Q: An arginine on a target helix, met by tyrosine, asparagine and aspartate from a nanobody, stands out in this site on a bacterial DUF5872 domain-containing protein. How does the nanobody sit there?

The target sequence is: MPSKKSFKRSKRSSKGKKSRGLKKTQGRLKLSKITRSPIKGKKLRAHFSDGTHTDFGAAGMSDYTKHKDSDRMKRYLSRHRKRENWKSPKTPGALSRWVLWNKPSLRDSIRDYKKRFNL

The starting nanobody is: ELQLVESGGGLVQAGGSLTVSCAASGFTFSIYDMGWSRQAPGKERELVAAIYRGGPTNYADTVKGRFTISRDNAKNTLYLQMNSLKPEDTAMYYCAAGTEDYDADGDPIFDYWGQGTQVTVSG

Structure prediction before any mutation:
């Protein structure tokens, strides 16, 4: 696990204490964060609100958010489409597809991943 | 050991410009996501700007078009150019660094922080 002192505050309107305006909603799965993977050979780890995690991406290999080369992306998608389930959000293939091989910006890719799977 | 030291803060009139700098040492600068956050009196610290390793930048809505983050890898220095300053920009400005950790919105989670430089905008 990376050693981190984190300033996690994002800009948000905070007029009062956290609201509990309705019963705690039964857990729709949410993405909690994405960190470096502690697993040898894996690039990143997605953490989910149910306490599970998924390691994804090949460590030491580039990805679309770094190289931004659309031809490399097309080849990546062609190779992986047949053997991966891109419709199940917790699979390593789906995470790689939508976080690493989706948009040229990692931030935009993460946001799109969340929107696509309602996370 | 990783160190971040901010400089360049000061008093400036509304509408003016100021550049704050952050000297980084003790690490390989180019592999870190870097950013500026600020904390005004009585407010929570908020992200102002980030520059991800590889070049992409992100800005808080309140500073877009007025502030520019940049980095000089040869000098291990991070910059924030602040133009068209407003009294609401008055805050302690902190340099920060992190390594590939991101919150649920895709913003960097920073591990290392400087002690800050005060920017005060009068007017």
């Amino acid at each position: 696990m990376p050693s981190k002192k984190s300033f996690k505050r994002s800009k948000r309107s905070s007029k009062g204490k956290k609201s509990r305006g309705l019963k705690k909603t039964q857990g729709r799965l949410k993405l909690s964060k994405i960190t470096r993977s502690p697993i040898k050979g894996k690039k990143l780890r997605a953490h989910f609100s149910d306490g599970t995690h998924t390691d994804f991406g090949a460590a030491g290999m580039s990805d679309y958010t770094k190289h931004k080369d659309s031809d490399r992306m097309k080849r990546y998608l062609s190779r992986h489409r047949k053997r991966e389930n891109w419709k199940s959000p917790k699979t390593p293939g789906a995470l790689s597809r939508w976080v690493l091989w989706n948009k040229p910006s990692l931030r935009d890719s993460i946001r799109d991943y969340k929107k696509r799977f309602n996370l | 050991e990783l160190q971040l030291v901010e400089s360049g803060g000061g008093l400036v009139q509304a509408g003016g410009s100021l550049t704050v700098s952050c000297a980084a040492s003790g690490f390989t600068f180019s592999i870190y996501d870097m950013g500026w956050s600020r904390q005004a009196p009585g407010k929570e610290r908020e992200l102002v700007a980030a520059i991800y390793r590889g070049g992409p930048t992100n800005y808080a809505d309140t500073v877009k078009g007025r502030f520019t983050i940049s980095r000089d890898n040869a000098k291990n220095t991070l910059y924030l150019q602040m133009n068209s300053l407003k009294p609401e920009d008055t805050a302690m400005y902190y340099c920060a660094a992190g390594t590939e950790d991101y919150d649920a919105d895709g913003d960097p989670i920073f591990d290392y922080w400087g002690q800050g430089t005060q920017v005060t905008v009068s007017g």

A: The structures and binding effects are all computed rather than measured, and may be mistaken. Numbered sequentially along each chain, that arginine is the target's Arg107. The binder's Tyr52 and Asn58 in CDR2 rest against it, and Asp107 in CDR3 forms a salt bridge with it. CDR3 also makes backbone hydrogen bonds with a target strand at Ile34 and Arg36.

Q: Does the mutant with phenylalanine in place of Ile109 bind less or more avidly than the starting design?

A: Far less avidly, by prediction. Ile109 in CDR3 has no lasting contact with the target, and the mutant cannot be placed reliably, so contacts do not explain the loss. The ring may disturb the loop's shape.

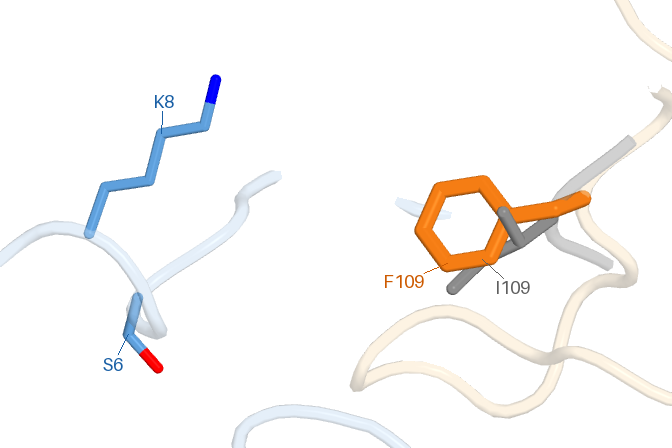
Phenylalanine (orange) replaces the binder's Ile109 (gray), with the target's Ser6 and Lys8 in blue. In every panel, a dashed line is a polar contact in that particular model; the text goes by what most predictions agree on, which may be fewer bonds.

Q: Is arginine in place of Pro56 beneficial?

A: No, it is predicted to be highly detrimental. Pro56 in CDR2 only grazes the target's Lys68, and with arginine no dependable complex emerges. A long, positive side chain is plausibly unwelcome beside that lysine.

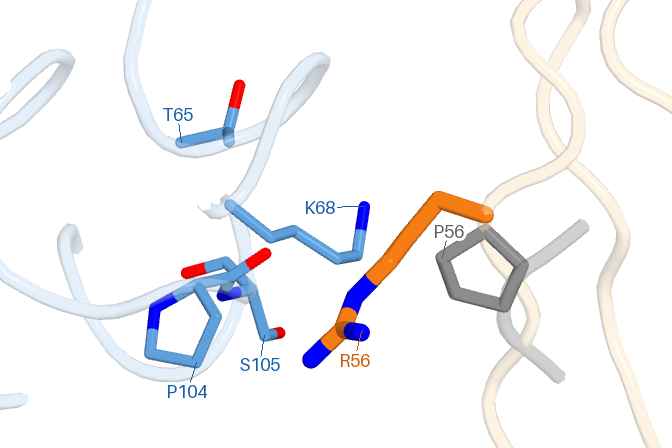
Arginine replaces Pro56, shown with the target's Thr65, Lys68, Pro104 and Ser105.

Q: What does alanine in place of Phe110 do to binding?

A: Predicted binding becomes much weaker. Phe110 in CDR3 makes no consistent target contact, yet without it the binder's position is uncertain. The ring may support the loop from within, though the contacts cannot show that.

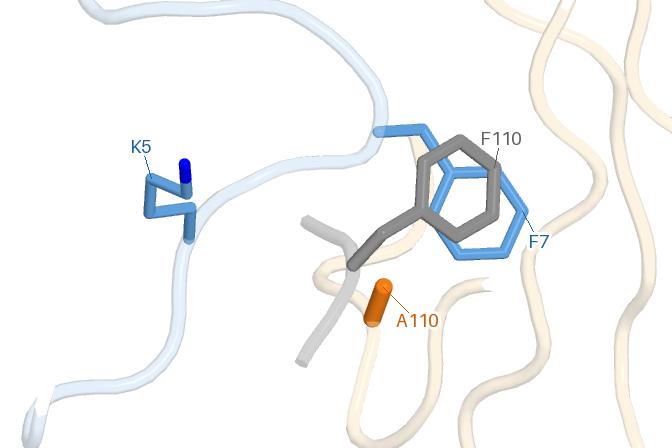
Alanine replaces Phe110, shown with the target's Lys5 and Phe7.

Q: Does the mutant with tryptophan in place of Ala104 bind more tightly?

A: No, modelled binding is far weaker. The backbone of Ala104 in CDR3 hydrogen-bonds to the target's Lys114, whereas the mutant has no convincing placement. Where the backbone comes this close, there is probably little room for so large a side chain.

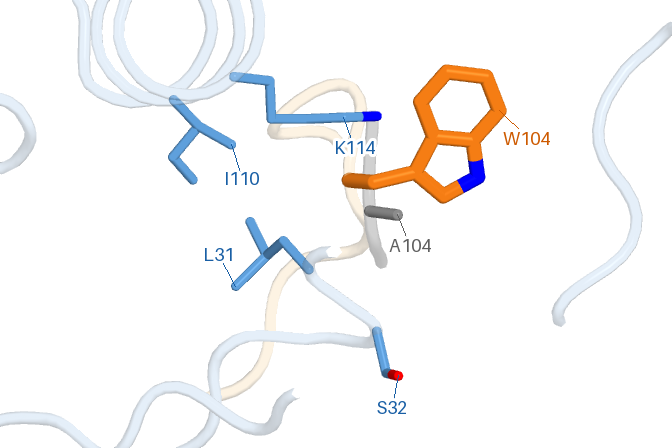
Tryptophan in place of Ala104 is laid onto the earlier design's pose, with the target's Leu31, Ser32, Ile110 and Lys114.

Q: With glycine in place of Asp107, does the nanobody bind less or more avidly?

A: Much less avidly, the prediction says. The aspartate pairs with the target's Arg107, while glycine has no side chain to offer and leaves the binding arrangement unresolved. Both the lost charge and a floppier CDR3 could contribute.

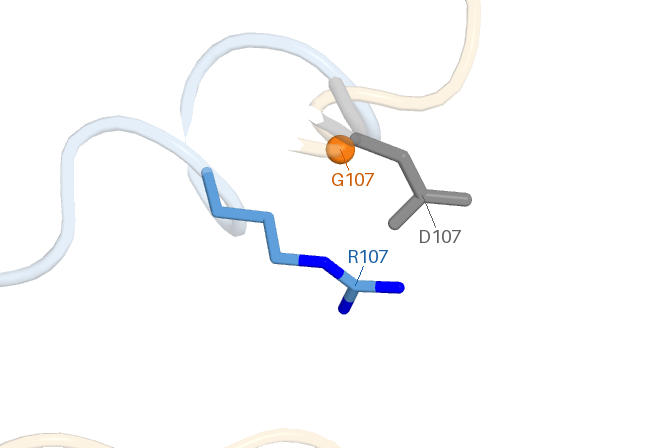
Glycine replaces the binder's Asp107, shown with the target's Arg107.

Q: Can tryptophan in place of Asn58 be regarded as beneficial?

A: No, it is computed to be very harmful. Asn58 in CDR2 lies against the target's Arg107, and the mutant finds no reliable fit. Tryptophan can stack on arginine, but here it may crowd one that already has close neighbours.

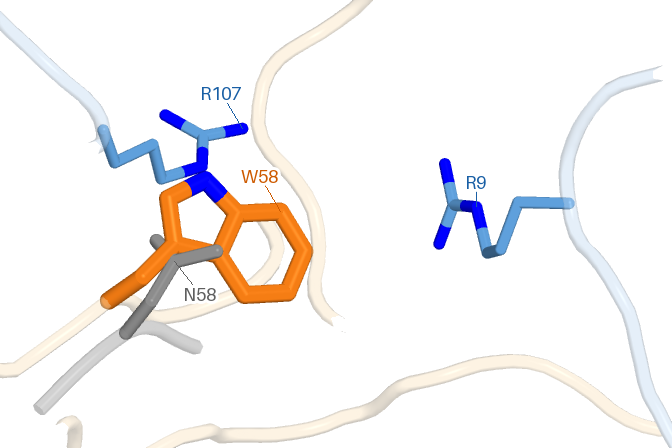
Tryptophan replaces Asn58, shown with the target's Arg9 and Arg107.

Q: What consequence does tryptophan in place of Asp107 have?

A: Binding is expected to become far weaker, so the starting design remains the best so far. Tryptophan cannot form the salt bridge to the target's Arg107, and no trustworthy complex results. Since tiny and bulky replacements both fare badly, the carboxylate is probably what matters.

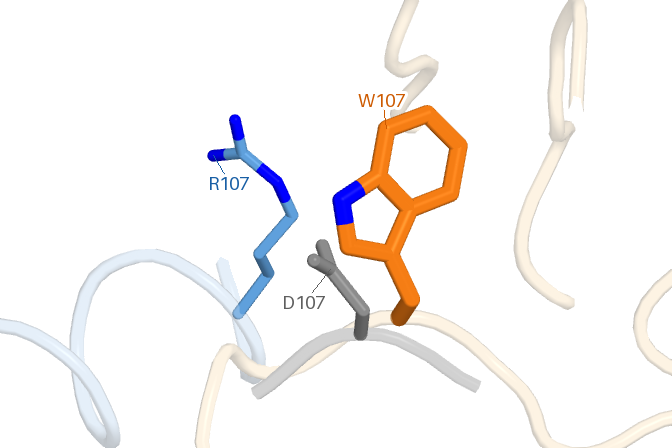
Tryptophan replaces the binder's Asp107, shown with the target's Arg107.

Q: Does arginine in place of Thr99 make the nanobody bind more tightly?

A: Yes, it is predicted to bind more tightly, and this becomes the best design so far. Thr99 in CDR3 only brushes the target's Arg36, whereas arginine lies against it and the binder shifts position. The charges are alike, but arginines can stack their flat ends, and the added contact may outweigh the repulsion.

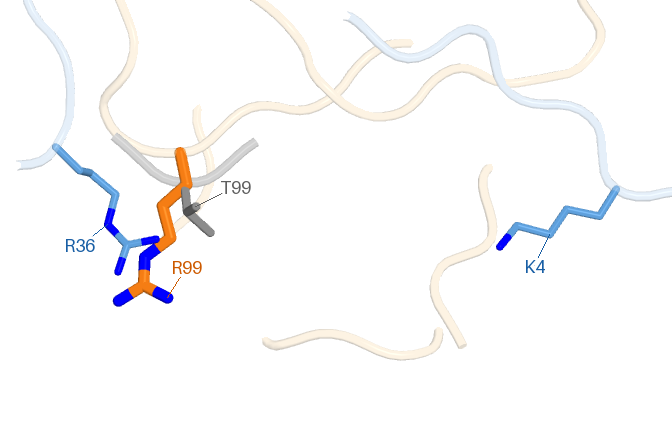
Arginine replaces Thr99, shown with the target's Lys4 and Arg36.

Q: With Arg99 carried forward, does leucine in place of Tyr102 bind less or more avidly?

A: Far less avidly, as modelled. Tyr102 in CDR3 pairs its backbone with the target's Ile34 and nestles against Ile34 and Leu106, a hydrophobic patch amid the charges. Leucine yields no dependable placement, suggesting that the ring's size and shape count as well as its hydrophobicity.

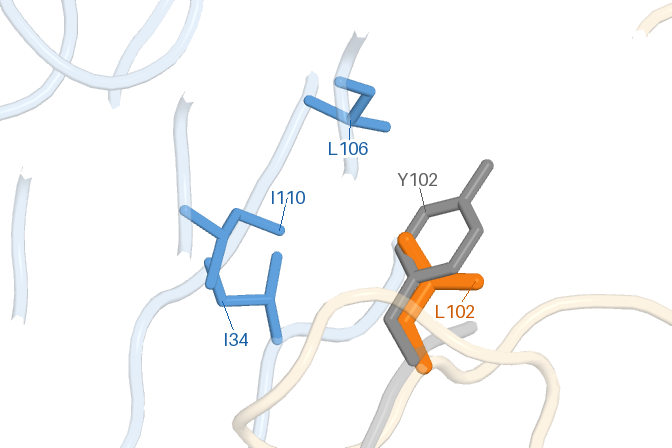
Leucine replaces Tyr102, shown with the target's Ile34, Leu106 and Ile110.

Q: Is serine in place of Pro56 beneficial for engaging the target?

A: Yes, the predicted benefit is large, and Ser56 joins Arg99 in the best design so far. Proline hardly reaches the target's Lys68, while serine settles against the target's Ser105 as the binder repositions. Given arginine's poor showing here, removing proline seems insufficient by itself. A small, uncharged replacement may let CDR2 sit closer.

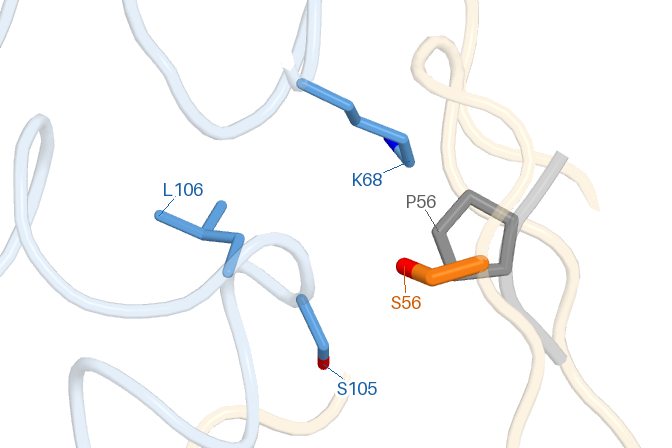
Serine replaces Pro56, shown with the target's Lys68, Ser105 and Leu106.

Q: What effect does lysine in place of Asp103 have?

A: Essentially none on predicted binding, and it is not kept. Either residue at this CDR3 position merely skims the target's Ser32 and Lys33, which may be why reversing the charge is tolerated. Nearby, the binder's Ala104 loses a backbone hydrogen bond with Ser32, and its Asp105 trades a salt bridge with the target's Lys114 for a backbone hydrogen bond to Arg111.

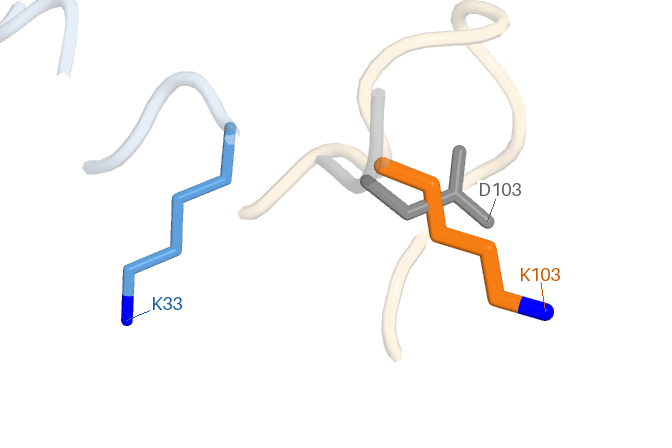
Lysine replaces Asp103, shown with the target's Lys33.

Q: Does the mutant with aspartate in place of Arg99 bind more tightly than the best design so far?

A: No, computed binding is weaker, so Arg99 stays. Aspartate forms a salt bridge with the target's Arg36, as does the binder's Glu100, but arginine's packing is gone and the binder's Arg53 now sits near the like charge of Arg36. Those costs may exceed the gain from pairing opposite charges.

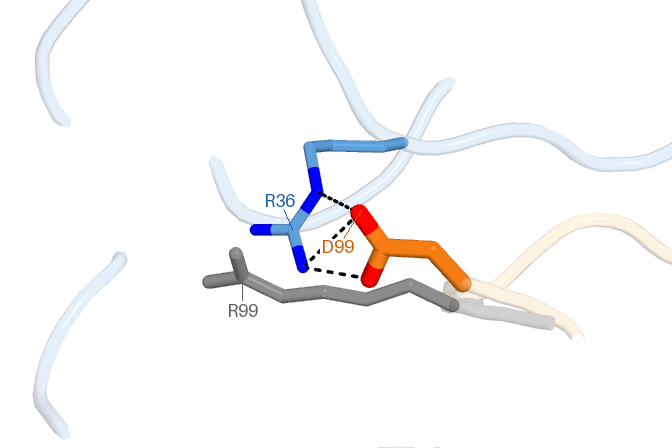
Aspartate replaces Arg99, shown with the target's Arg36.

Q: Does serine in place of Arg53 make the nanobody bind less or more avidly?

A: More avidly, according to the prediction, and Ser53 is carried forward with Ser56 and Arg99. Arg53 in CDR2 presses against the target's Lys66, positive against positive. Serine hydrogen-bonds to that lysine instead, and the binder's Glu100 gains a salt bridge with the target's Arg36. Relief of repulsion is a likely reason.

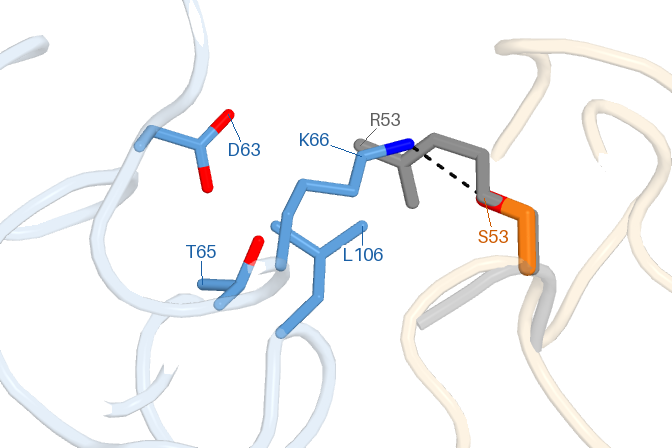
Serine replaces Arg53, shown with the target's Asp63, Thr65, Lys66 and Leu106.

Q: Can alanine in place of Asp101 be regarded as beneficial?

A: No, it is predicted to be inconsequential, and Asp101 stays. In this design, either side chain at that CDR3 position has only glancing contact with the target's Ile34 and Thr35. The binder's Tyr102 gains contact with the target's Ile110 while its Asp105 loses the salt bridge to Lys114, changes that may be minor or may cancel.

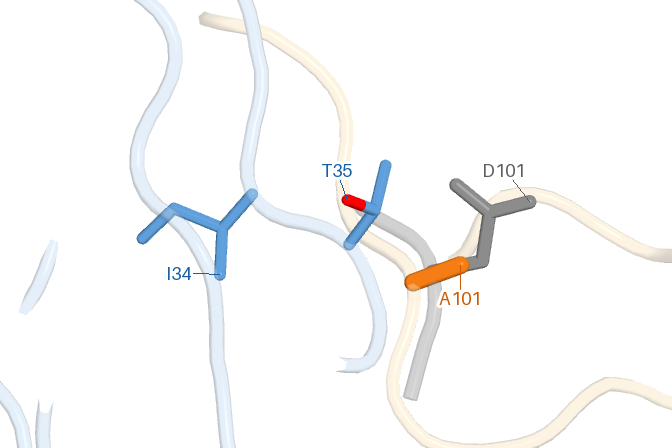
Alanine replaces Asp101, shown with the target's Ile34 and Thr35.

Q: What consequence does serine in place of Tyr102 have?

A: Modelled binding becomes much weaker, so tyrosine stays. Serine keeps the backbone hydrogen bond to the target's Ile34 but loses the packing against Ile34 and Leu106. The binder's Tyr52 also parts from Leu106, and its Glu100 loses contact with Leu44 and the backbone bond to Arg36. New contacts from the binder's Glu100 and Asp101 apparently cannot compensate. Together with the leucine result, this points to the aromatic ring.

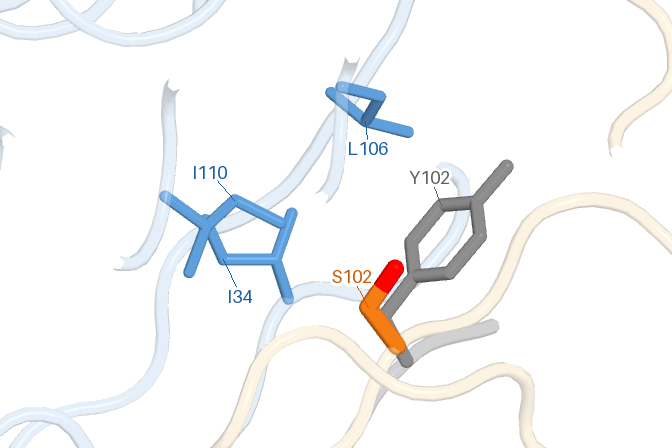
Serine replaces Tyr102, shown with the target's Ile34, Leu106 and Ile110.

Q: Does isoleucine in place of Ser53 give tighter binding?

A: No, predicted binding is essentially unchanged, and serine is retained. Isoleucine leans on the target's Lys66 instead of hydrogen-bonding to it. Among other adjustments, the binder's Glu100 switches its salt bridge from the target's Arg36 to Lys66, and its Ser56 gains a hydrogen bond to Lys68. Since serine and isoleucine do about equally well, being rid of arginine probably matters more than serine's hydrogen bond.

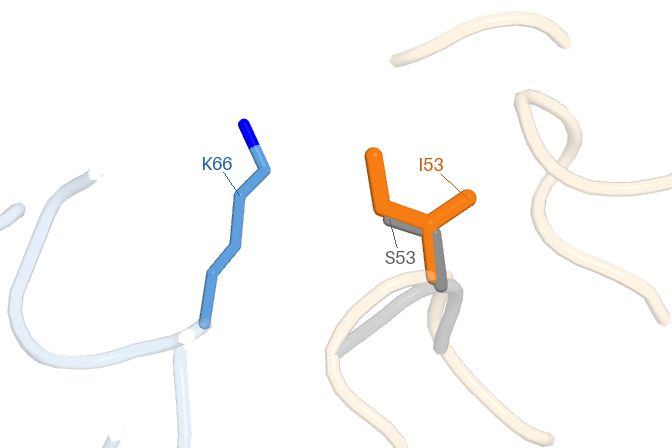
Isoleucine replaces Ser53, shown with the target's Lys66.

Q: Which design is best overall?

A: The one with serine in place of Arg53, serine in place of Pro56 and arginine in place of Thr99. It is predicted to bind far better than the start, and its interface is modelled with confidence.

Its sequence is: ELQLVESGGGLVQAGGSLTVSCAASGFTFSIYDMGWSRQAPGKERELVAAIYSGGSTNYADTVKGRFTISRDNAKNTLYLQMNSLKPEDTAMYYCAAGREDYDADGDPIFDYWGQGTQVTVSG

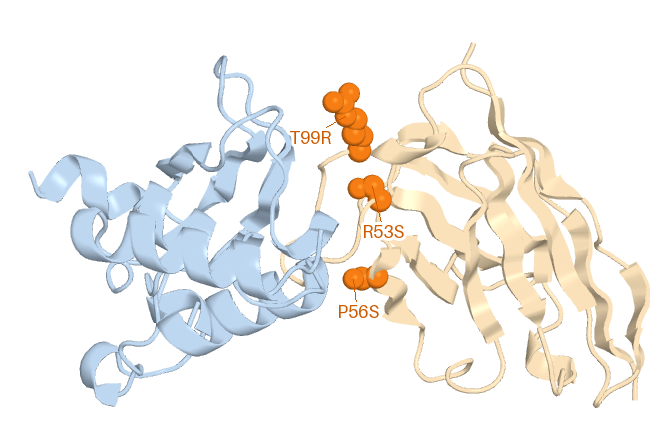
The whole final complex has the target in pale blue and the binder in pale orange, with Ser53, Ser56 and Arg99 as orange spheres.

Q: What does this target want from a binder?

A: The predictions favor a CDR3 whose backbone pairs with the target's strand, through binder Glu100, Tyr102 and Ala104. They favor an aromatic ring at binder position 102, against the target's Ile34 and Leu106, and aspartate at 107, meeting the target's Arg107 alongside the binder's Tyr52 and Asn58. In CDR2 they prefer a small serine at 56 and an uncharged residue at 53, facing the target's Lys66.

Although the site is rich in positive charge, acidity does not help everywhere. At binder position 99, arginine lying against the target's Arg36 is preferred to aspartate, and the aspartates at 101 and 103 can each be replaced with little predicted effect.

The predictions disfavor arginine at 53 or 56, tryptophan's bulk at 58 or 104, and loss of the ring at 102 or the acid at 107. They also favor keeping the binder's Ile109 and Phe110, which may shape CDR3 without steadily touching the target.